# Designing a nanobody against a DUF806 family protein

Target, a DUF806 family protein from Lactobacillaceae: MNAVQAAQKILIDAQLEIDHVYINIIPKNVQDDSEFTDVLVTDVVESYGNYGSDKSTTLDETIALNIFYGLNTDTNAELLEDAIVSIFEQRGWSCIYSTGYTIDPDTNQLTKIMHFKRTKERG

Starting nanobody, numbered sequentially along the chain: QVQLVESGGGLVQAGGSLRLSCAASGFTGIILSMRWYRQAPGKEREWVAAIYVGSGSTYYADSVKGRFTISRDNAKNTVYLQMNSLKPEDTAVYYCNVNERLSDDDWRQYWGQGTQVTVSA

A model of the two together, with the target as the first chain:
């Protein structure tokens, strides 16, 4: 399971107050549904590491969660974000970057971006 | 077969109350959330209220907050909308919506046929 698929499954299995979890792109036919809380998962970067041994043995993977809060549901945003951090940490991901909130100019939805990183063994 | 059946609409005077019901059946996936929408003649359909099945958390559009209450029967897949202090501008066809996840990549929304609410001055 690649990095974005792994992250999507973490979110889906936790059964949080998230209506949809998309990988790579939100379909155009649903982009105007401002009442839903949706998460878009994308790749950010990969880097190889642990060169102090005989060979490189690790891969660092960073993904982004772009969270679009449903209108009038953002009162629980901090609780959702804390839960997301917790469930990712339990699965070996660290939150390394989190934006402040911004407003989507087309839908007026509150939005936030969070980056999570994991290190895995090279197979 | 997925089915959503709304009921409880009718004619009521301003200041009155109504309770809408939506009975949901035929789902094979996980029901994530249930919602009410409304559409007045000549206007766009608008969201009214939502309930998340797992947490029980509820959310409301500003125009109905404090007057309407969404709730769910834990023993059934039935969602309710208690509408108090009704105003003529609440006149609309009210629709039930269910958000279902069938698999990690398969998400579906279902709509009922609607129930008419008419609030007279």
């Amino acid at each position: 399971m690649n990095a974005v698929q792994a992250a999507q499954k973490i979110l889906i299995d936790a059964q949080l107050e998230i209506d949809h979890v998309y990988i790579n792109i939100i379909p155009k036919n649903v982009q105007d549904d401002s009442e839903f809380t949706d998460v878009l998962v994308t790749d950010v970067v990969e880097s190889y590491g642990n060169y102090g041994s005989d060979k490189s043995t690790t891969l660092d993977e960073t993904i982004a969660l772009n969270i679009f809060y449903g209108l009038n549901t953002d009162t629980n945003a901090e609780l959702l974000e804390d839960a997301i951090v917790s469930i990712f940490e339990q699965r070996g991901w660290s939150c390394i970057y989190s934006t402040g909130y911004t407003i989507d100019p087309d839908t007026n939805q509150l939005t936030k971006i969070m980056h999570f990183k994991r290190t895995k063994e090279r197979g | 077969q997925v089915q959503l059946v709304e009921s409880g609409g009718g004619l009521v005077q301003a200041g009155g109350s109504l309770r809408l019901s939506c009975a949901a059946s035929g789902f094979t996936g996980i029901i994530l959330s249930m919602r009410w929408y409304r559409q007045a003649p000549g206007k766009e359909r608008e969201w009214v209220a939502a309930i998340y099945v797992g947490s029980g958390s509820t959310y409301y559009a500003d125009s109905v907050k404090g007057r309407f209450t969404i709730s769910r029967d834990n023993a059934k897949n039935t969602v309710y909308l208690q509408m108090n202090s009704l105003k003529p501008e609440d006149t609309a066809v009210y629709y039930c919506n269910v958000n279902e996840r069938l698999s990690d990549d398969d998400w579906r929304q279902y709509w009922g046929q609607g129930t008419q609410v008419t609030v007279s001055a």

All structures and binding outcomes here are computed predictions, not measurements.

Round 1. Relative to the starting design, is a nanobody with serine 33 to histidine and tyrosine 52 to glutamate a tighter or a looser binder? Prediction: much looser. Both original residues hydrogen-bond to target Asp19, and the tyrosine also packs against target Glu17 and Asp19. The variant has no reliable pose. Glutamate may be repelled by these two acids, though the histidine could share the blame.

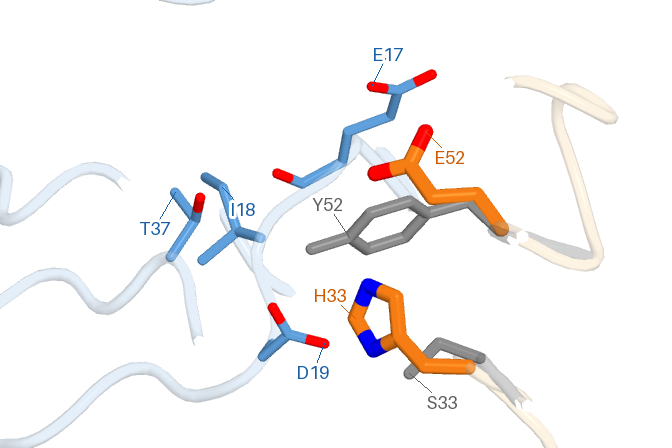
Tyrosine 52 to glutamate and serine 33 to histidine, overlaid on the earlier pose near target Glu17 and Asp19, with old side chains gray, new ones orange and target residues blue. Each close-up shows one of several predicted models, with close polar atoms joined by dashes; only those that persist from model to model count as bonds in the text.

Round 2. Does combining serine 57 to glycine, asparagine 99 to serine and aspartate 105 to asparagine damage the interface? Prediction: no, it likely benefits binding. Gly57 gives up a hydrogen bond to target Glu17, Ser99 loses those to target Asp19 and His20, and Asn105 keeps the one to target Gln8. Binder Trp107 gains a bond to the target's Asp19 backbone. These contacts do not readily explain the gain, although shedding a negative charge may suit an acidic target. All three changes enter the running best.

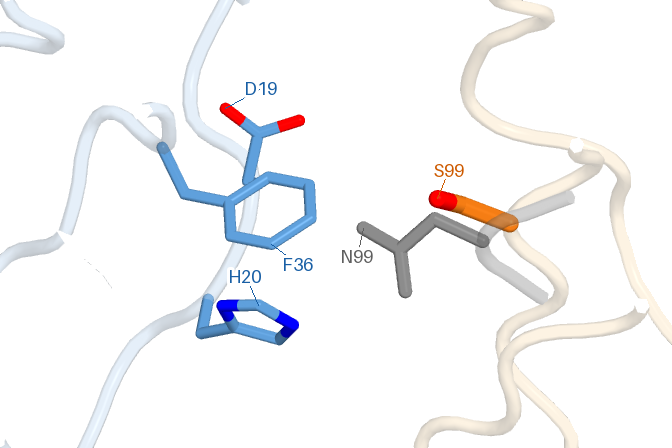
Asparagine 99 to serine, with target Asp19, His20 and Phe36.

Round 3. True or false: tyrosine 52 to glutamate with arginine 101 to leucine costs the nanobody some binding. Prediction: true, a great deal. The arginine, in CDR3, lies against target Ile12, a neighbor that should suit leucine. Suspicion therefore falls on the acid again placed beside target Glu17 and Asp19, though neither change is tested alone.

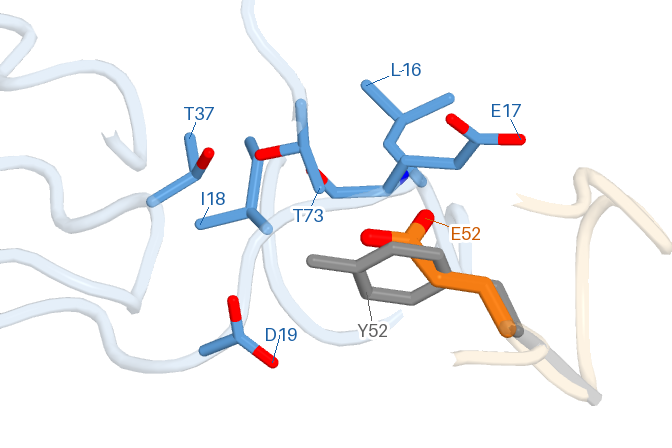
Tyrosine 52 to glutamate, overlaid on the earlier pose near target Glu17, Ile18 and Asp19.

Round 4. Claim: the isoleucine 31 to valine variant and the running best bind about equally. True or false? Prediction: true. Neither side chain makes steady contact with the target from this CDR1 position, so trimming one carbon probably matters little. The running best keeps Ile31.

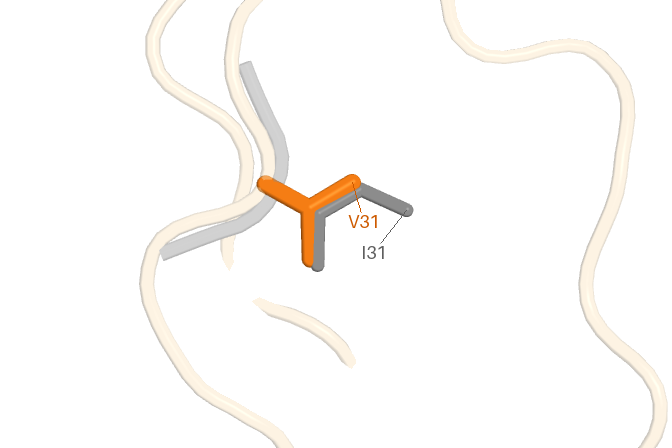
Isoleucine 31 to valine, with no target residue close enough to draw.

Round 5. Are serine 55 to arginine, tyrosine 59 to phenylalanine and asparagine 105 to glutamine tolerated together? Prediction: no, much affinity is lost. Binder Ser55 and Tyr59 both hydrogen-bond to target Glu17, Tyr59 also to target Asn76, and Asn105 to target Gln8. Phenylalanine lacks the hydroxyl for such bonds, and arginine may be too long despite its favorable charge. With no dependable pose, the causes remain entangled.

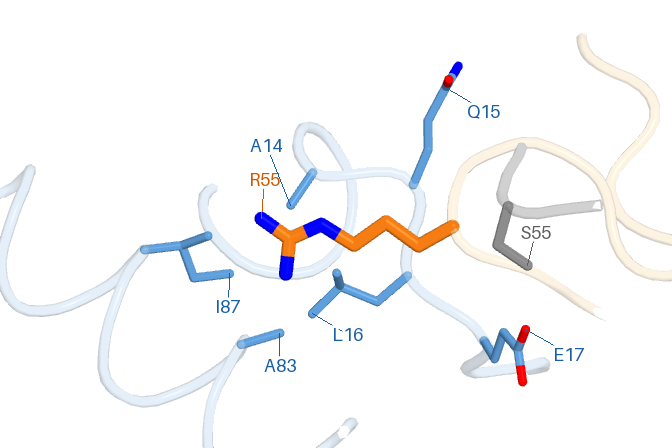
Serine 55 to arginine, overlaid on the earlier pose near target Gln15, Leu16 and Glu17.

Round 6. How would arginine 101 to isoleucine with tryptophan 107 to tyrosine alter the interaction? Prediction: they would strengthen it. Ile101 still rests on target Ile12, now pairing two hydrophobic side chains. Tyr107 leaves Ile12, packs along the target's strand at His20, Val21 and Tyr22, and trades a backbone hydrogen bond at Asp19 for one at Val21. Binder Ile30 also comes to lie on target Ile12. Both changes are carried forward, without yet showing which one helps.

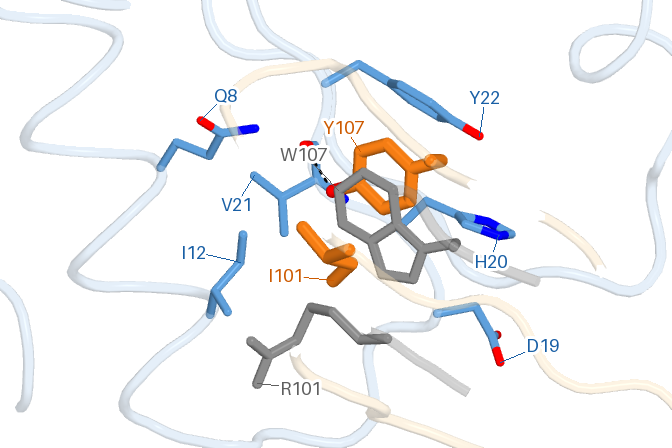
Tryptophan 107 to tyrosine and arginine 101 to isoleucine, with target Ile12, His20, Val21 and Tyr22.

Round 7. Relative to the running best, is the arginine 35 to lysine variant a tighter or a looser binder? Prediction: far looser. Binder Arg35 forms a salt bridge with target Asp19 and packs against target Phe36. Lysine keeps the charge, yet the model finds no convincing pose. The site probably needs arginine's reach and its flat guanidinium group, which can offer several hydrogen bonds while lying against a ring.

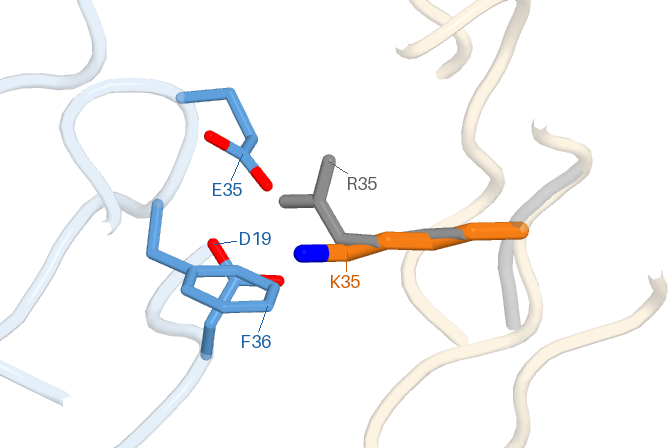
Arginine 35 to lysine, overlaid on the earlier pose near target Asp19, Glu35 and Phe36.

Round 8. Can you tell whether tyrosine 52 to leucine damages the interface? Prediction: yes, binding likely suffers badly. This CDR2 tyrosine covers target Glu17, Ile18 and Asp19 and hydrogen-bonds to the last. Leucine adds no charge, so repulsion cannot be the whole story at this position. The ring, the hydroxyl or both appear to be needed.

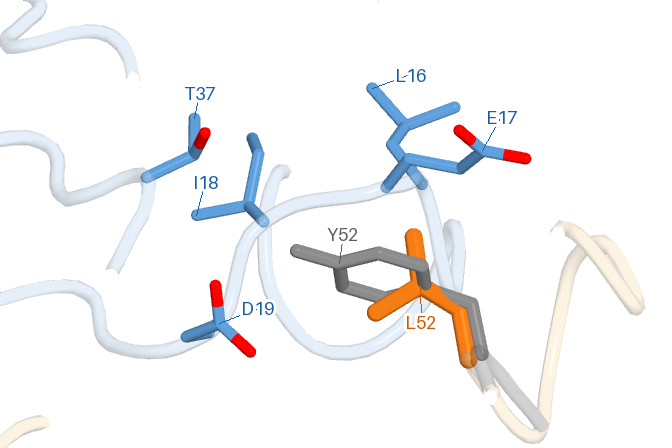
Tyrosine 52 to leucine, overlaid on the earlier pose near target Glu17, Ile18 and Asp19.

Round 9. True or false: tyrosine 52 to valine with tyrosine 59 to proline costs binding. Prediction: true, and the loss is large. Besides Tyr52's contacts, the pair removes binder Tyr59's hydrogen bond to target Glu17 and its packing along the target loop from Thr73 to Thr75. Neither replacement has comparable reach, and proline may also distort the nanobody's strand.

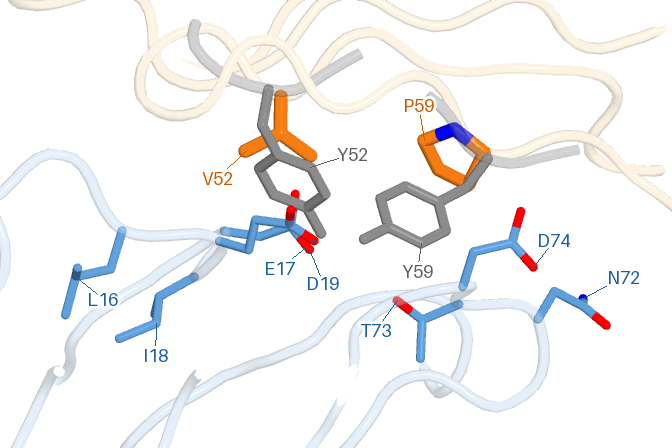
Tyrosine 52 to valine and tyrosine 59 to proline, with target Glu17, Asp19 and Thr73.

Round 10. Claim: a variant with isoleucine 30 to serine, tyrosine 52 to valine and tyrosine 59 to histidine binds about as well as the running best. True or false? Prediction: false, it binds far worse. Serine offers target Ile12 less hydrophobic surface than isoleucine does, and histidine may fall short of target Glu17. Losing binder Tyr52 could suffice, however, so little is learned about the other two.

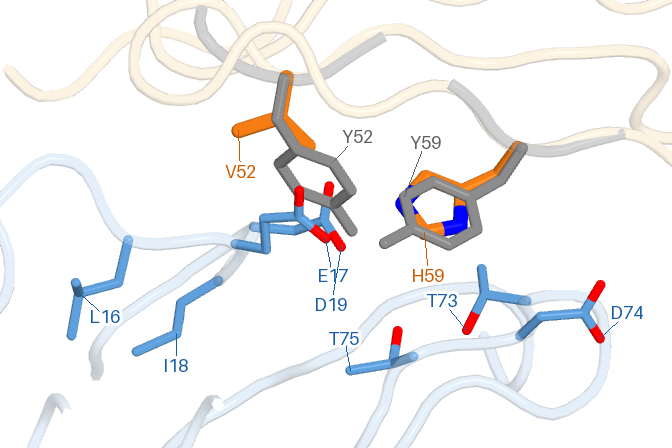
Tyrosine 59 to histidine and tyrosine 52 to valine, overlaid on the earlier pose near target Glu17, Asp19 and Thr73.

Round 11. Are glycine 54 to tyrosine and asparagine 105 to valine tolerated without loss of affinity? Prediction: no, affinity falls sharply. Binder Gly54 only grazes target Gln15, but a large ring could crowd that loop or strain CDR2. Binder Asn105 now packs on target Tyr22 and hydrogen-bonds to the target backbone at Ile23 and Ile25, which valine's side chain cannot do. Either change could be responsible.

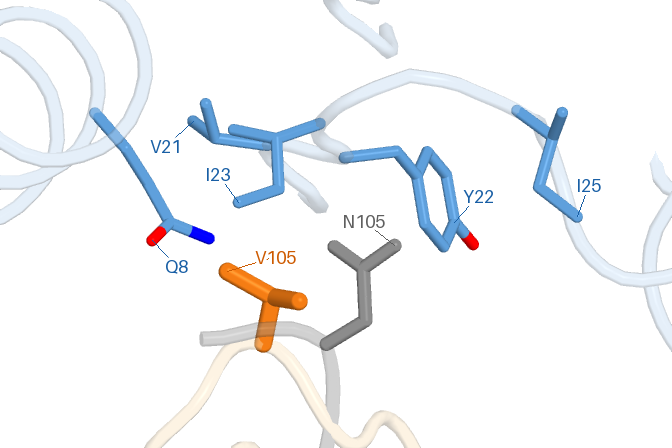
Asparagine 105 to valine, with target Tyr22, Ile23 and Ile25.

Round 12. How would isoleucine 30 to valine, glycine 54 to leucine and serine 99 to phenylalanine affect the interaction? Prediction: they would greatly weaken it. Valine shortens a side chain touching target Ile12, leucine adds bulk near target Gln15, and phenylalanine removes the hydrogen bond that binder Ser99 now makes to target His20. Crowding at the two formerly small positions is plausible, but no credible pose emerges to check it.

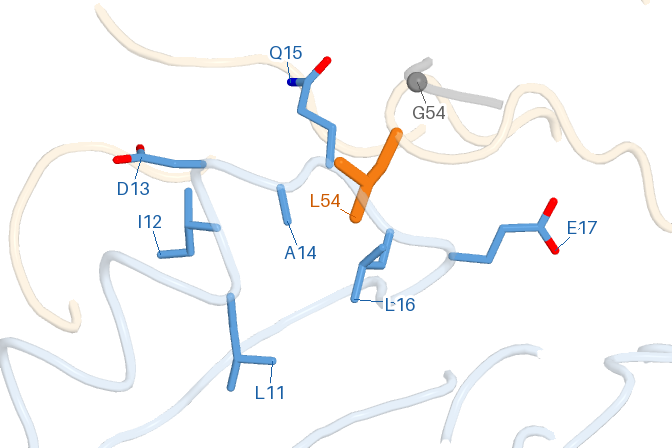
Glycine 54 to leucine, overlaid on the earlier pose near target Gln15, Leu16 and Glu17.

Round 13. Is the variant with arginine 35 to valine, tyrosine 52 to phenylalanine and glycine 57 to arginine tighter or looser than the running best? Prediction: much looser. The first two changes remove a salt bridge and a hydrogen bond to target Asp19. A new arginine near target Glu17, which glycine only brushes, does not make up for them. Because binder Arg35 is also lost, the value of Tyr52's hydroxyl stays unsettled.

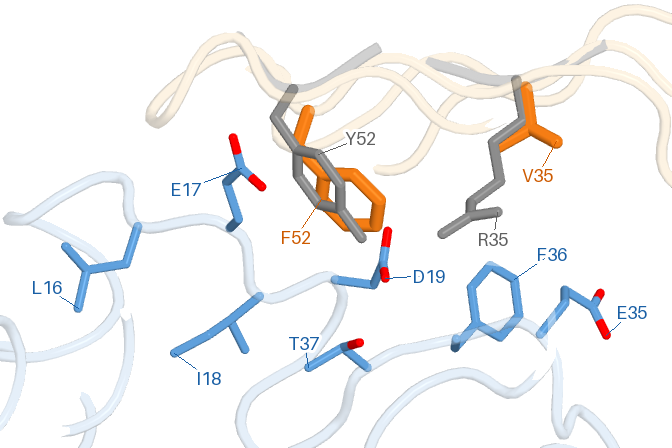
Tyrosine 52 to phenylalanine and arginine 35 to valine, overlaid on the earlier pose near target Asp19 and Phe36.

Round 14. Would tyrosine 52 to glutamate with tyrosine 59 to valine damage the interface? Prediction: yes, probably severely. Both binder rings pack against target Glu17, and they hydrogen-bond to target Asp19 and Glu17 respectively. The replacements likely strip away that support while adding a negative charge beside the two acids.

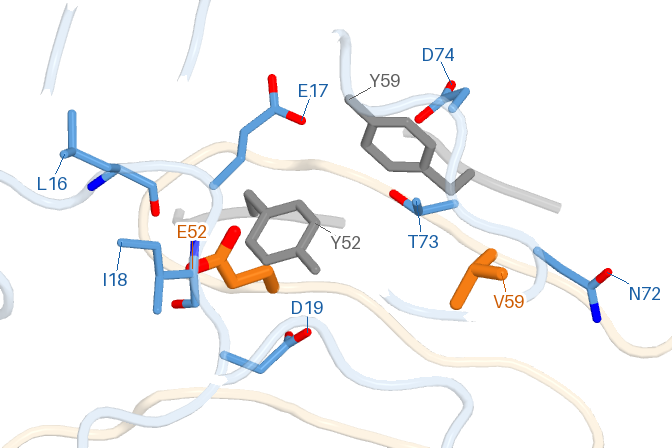
Tyrosine 52 to glutamate and tyrosine 59 to valine, with target Glu17, Asp19 and Thr73.

Round 15. True or false: serine 33 to aspartate with glycine 54 to alanine costs binding. Prediction: true, much is lost. Binder Ser33 hydrogen-bonds to target Asp19, whereas aspartate would set one carboxylate against another. Alanine adds just a methyl group near target Gln15, but it could matter if the binder's turn needs glycine's flexibility.

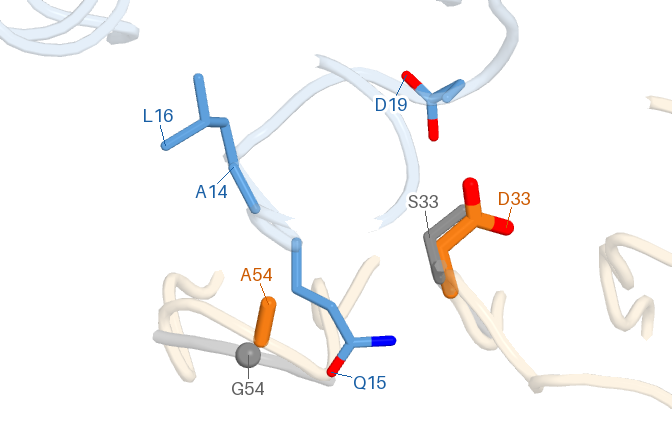
Serine 33 to aspartate and glycine 54 to alanine, overlaid on the earlier pose near target Gln15 and Asp19.

Round 16. Claim: the tyrosine 107 to tryptophan variant and the running best bind about equally. True or false? Prediction: false, the variant binds better. Tryptophan keeps the packing on target His20, Val21 and Tyr22 and the bond to the Val21 backbone, and its larger ring also reaches target Ile12, a likely source of the gain. It joins the running best. This design differs from that of round 2 only by Ile101, which points to that change as the benefit in round 6.

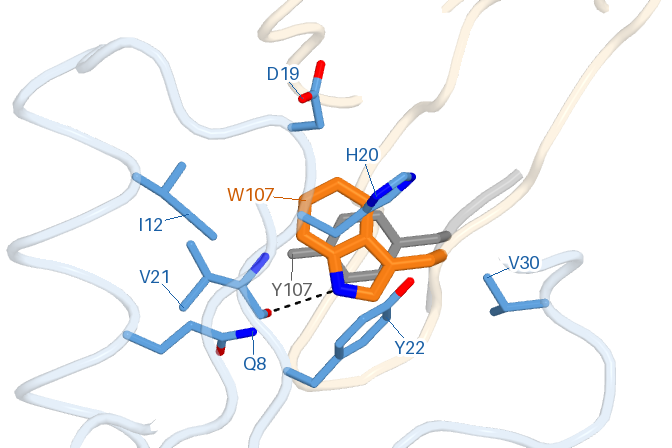
Tyrosine 107 to tryptophan, with target Ile12, His20, Val21 and Tyr22.

Round 17. Are tyrosine 52 to aspartate and asparagine 105 to proline tolerated? Prediction: no, affinity drops steeply. Aspartate replaces the ring covering target Glu17 to Asp19 with a short acid. Binder Asn105 touches target Tyr22, Ile23 and Pro27 and bonds to the target backbone at Ile23 and Ile25, while proline has no hydrogen bond donor. Both changes may contribute.

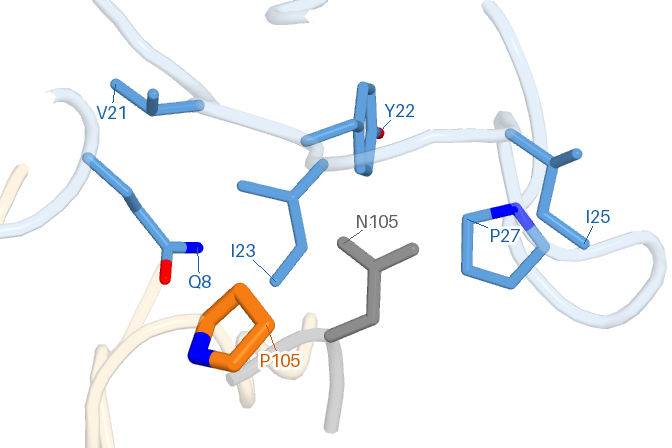
Asparagine 105 to proline, overlaid on the earlier pose near target Tyr22, Ile23, Ile25 and Pro27.

The best design overall comes from round 16 and differs from the start by Gly57, Ser99, Ile101 and Asn105. It has a confidently modelled interface and is predicted to bind far better than the starting nanobody.

Final sequence: QVQLVESGGGLVQAGGSLRLSCAASGFTGIILSMRWYRQAPGKEREWVAAIYVGSGGTYYADSVKGRFTISRDNAKNTVYLQMNSLKPEDTAVYYCNVSEILSDNDWRQYWGQGTQVTVSA

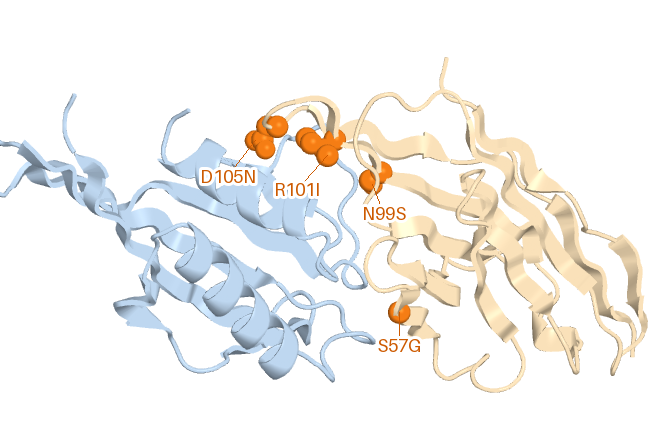
The final complex, with the target pale blue, the binder pale orange and side chains that differ from the start as orange spheres.

The predictions favor a binder that surrounds the target's acidic Glu17 and Asp19 with positive charge and hydrogen bond donors. Binder Arg35 and Tyr52 have the clearest support, since replacing either alone brings a large predicted loss. Binder Ser33, Ser55 and Tyr59 add hydroxyls to this network, though they are only ever changed alongside other residues.

Around target Ile12, the predictions favor hydrophobic side chains: isoleucine at binder position 101, and tryptophan at 107 to span Ile12 and the strand from His20 to Tyr22. Less firmly, they favor a small serine at binder position 99 beside target His20 and a neutral asparagine at 105 to bond with the target backbone. They argue against acids at binder positions 33 and 52, lysine in place of Arg35 and, tentatively, added bulk at Gly54.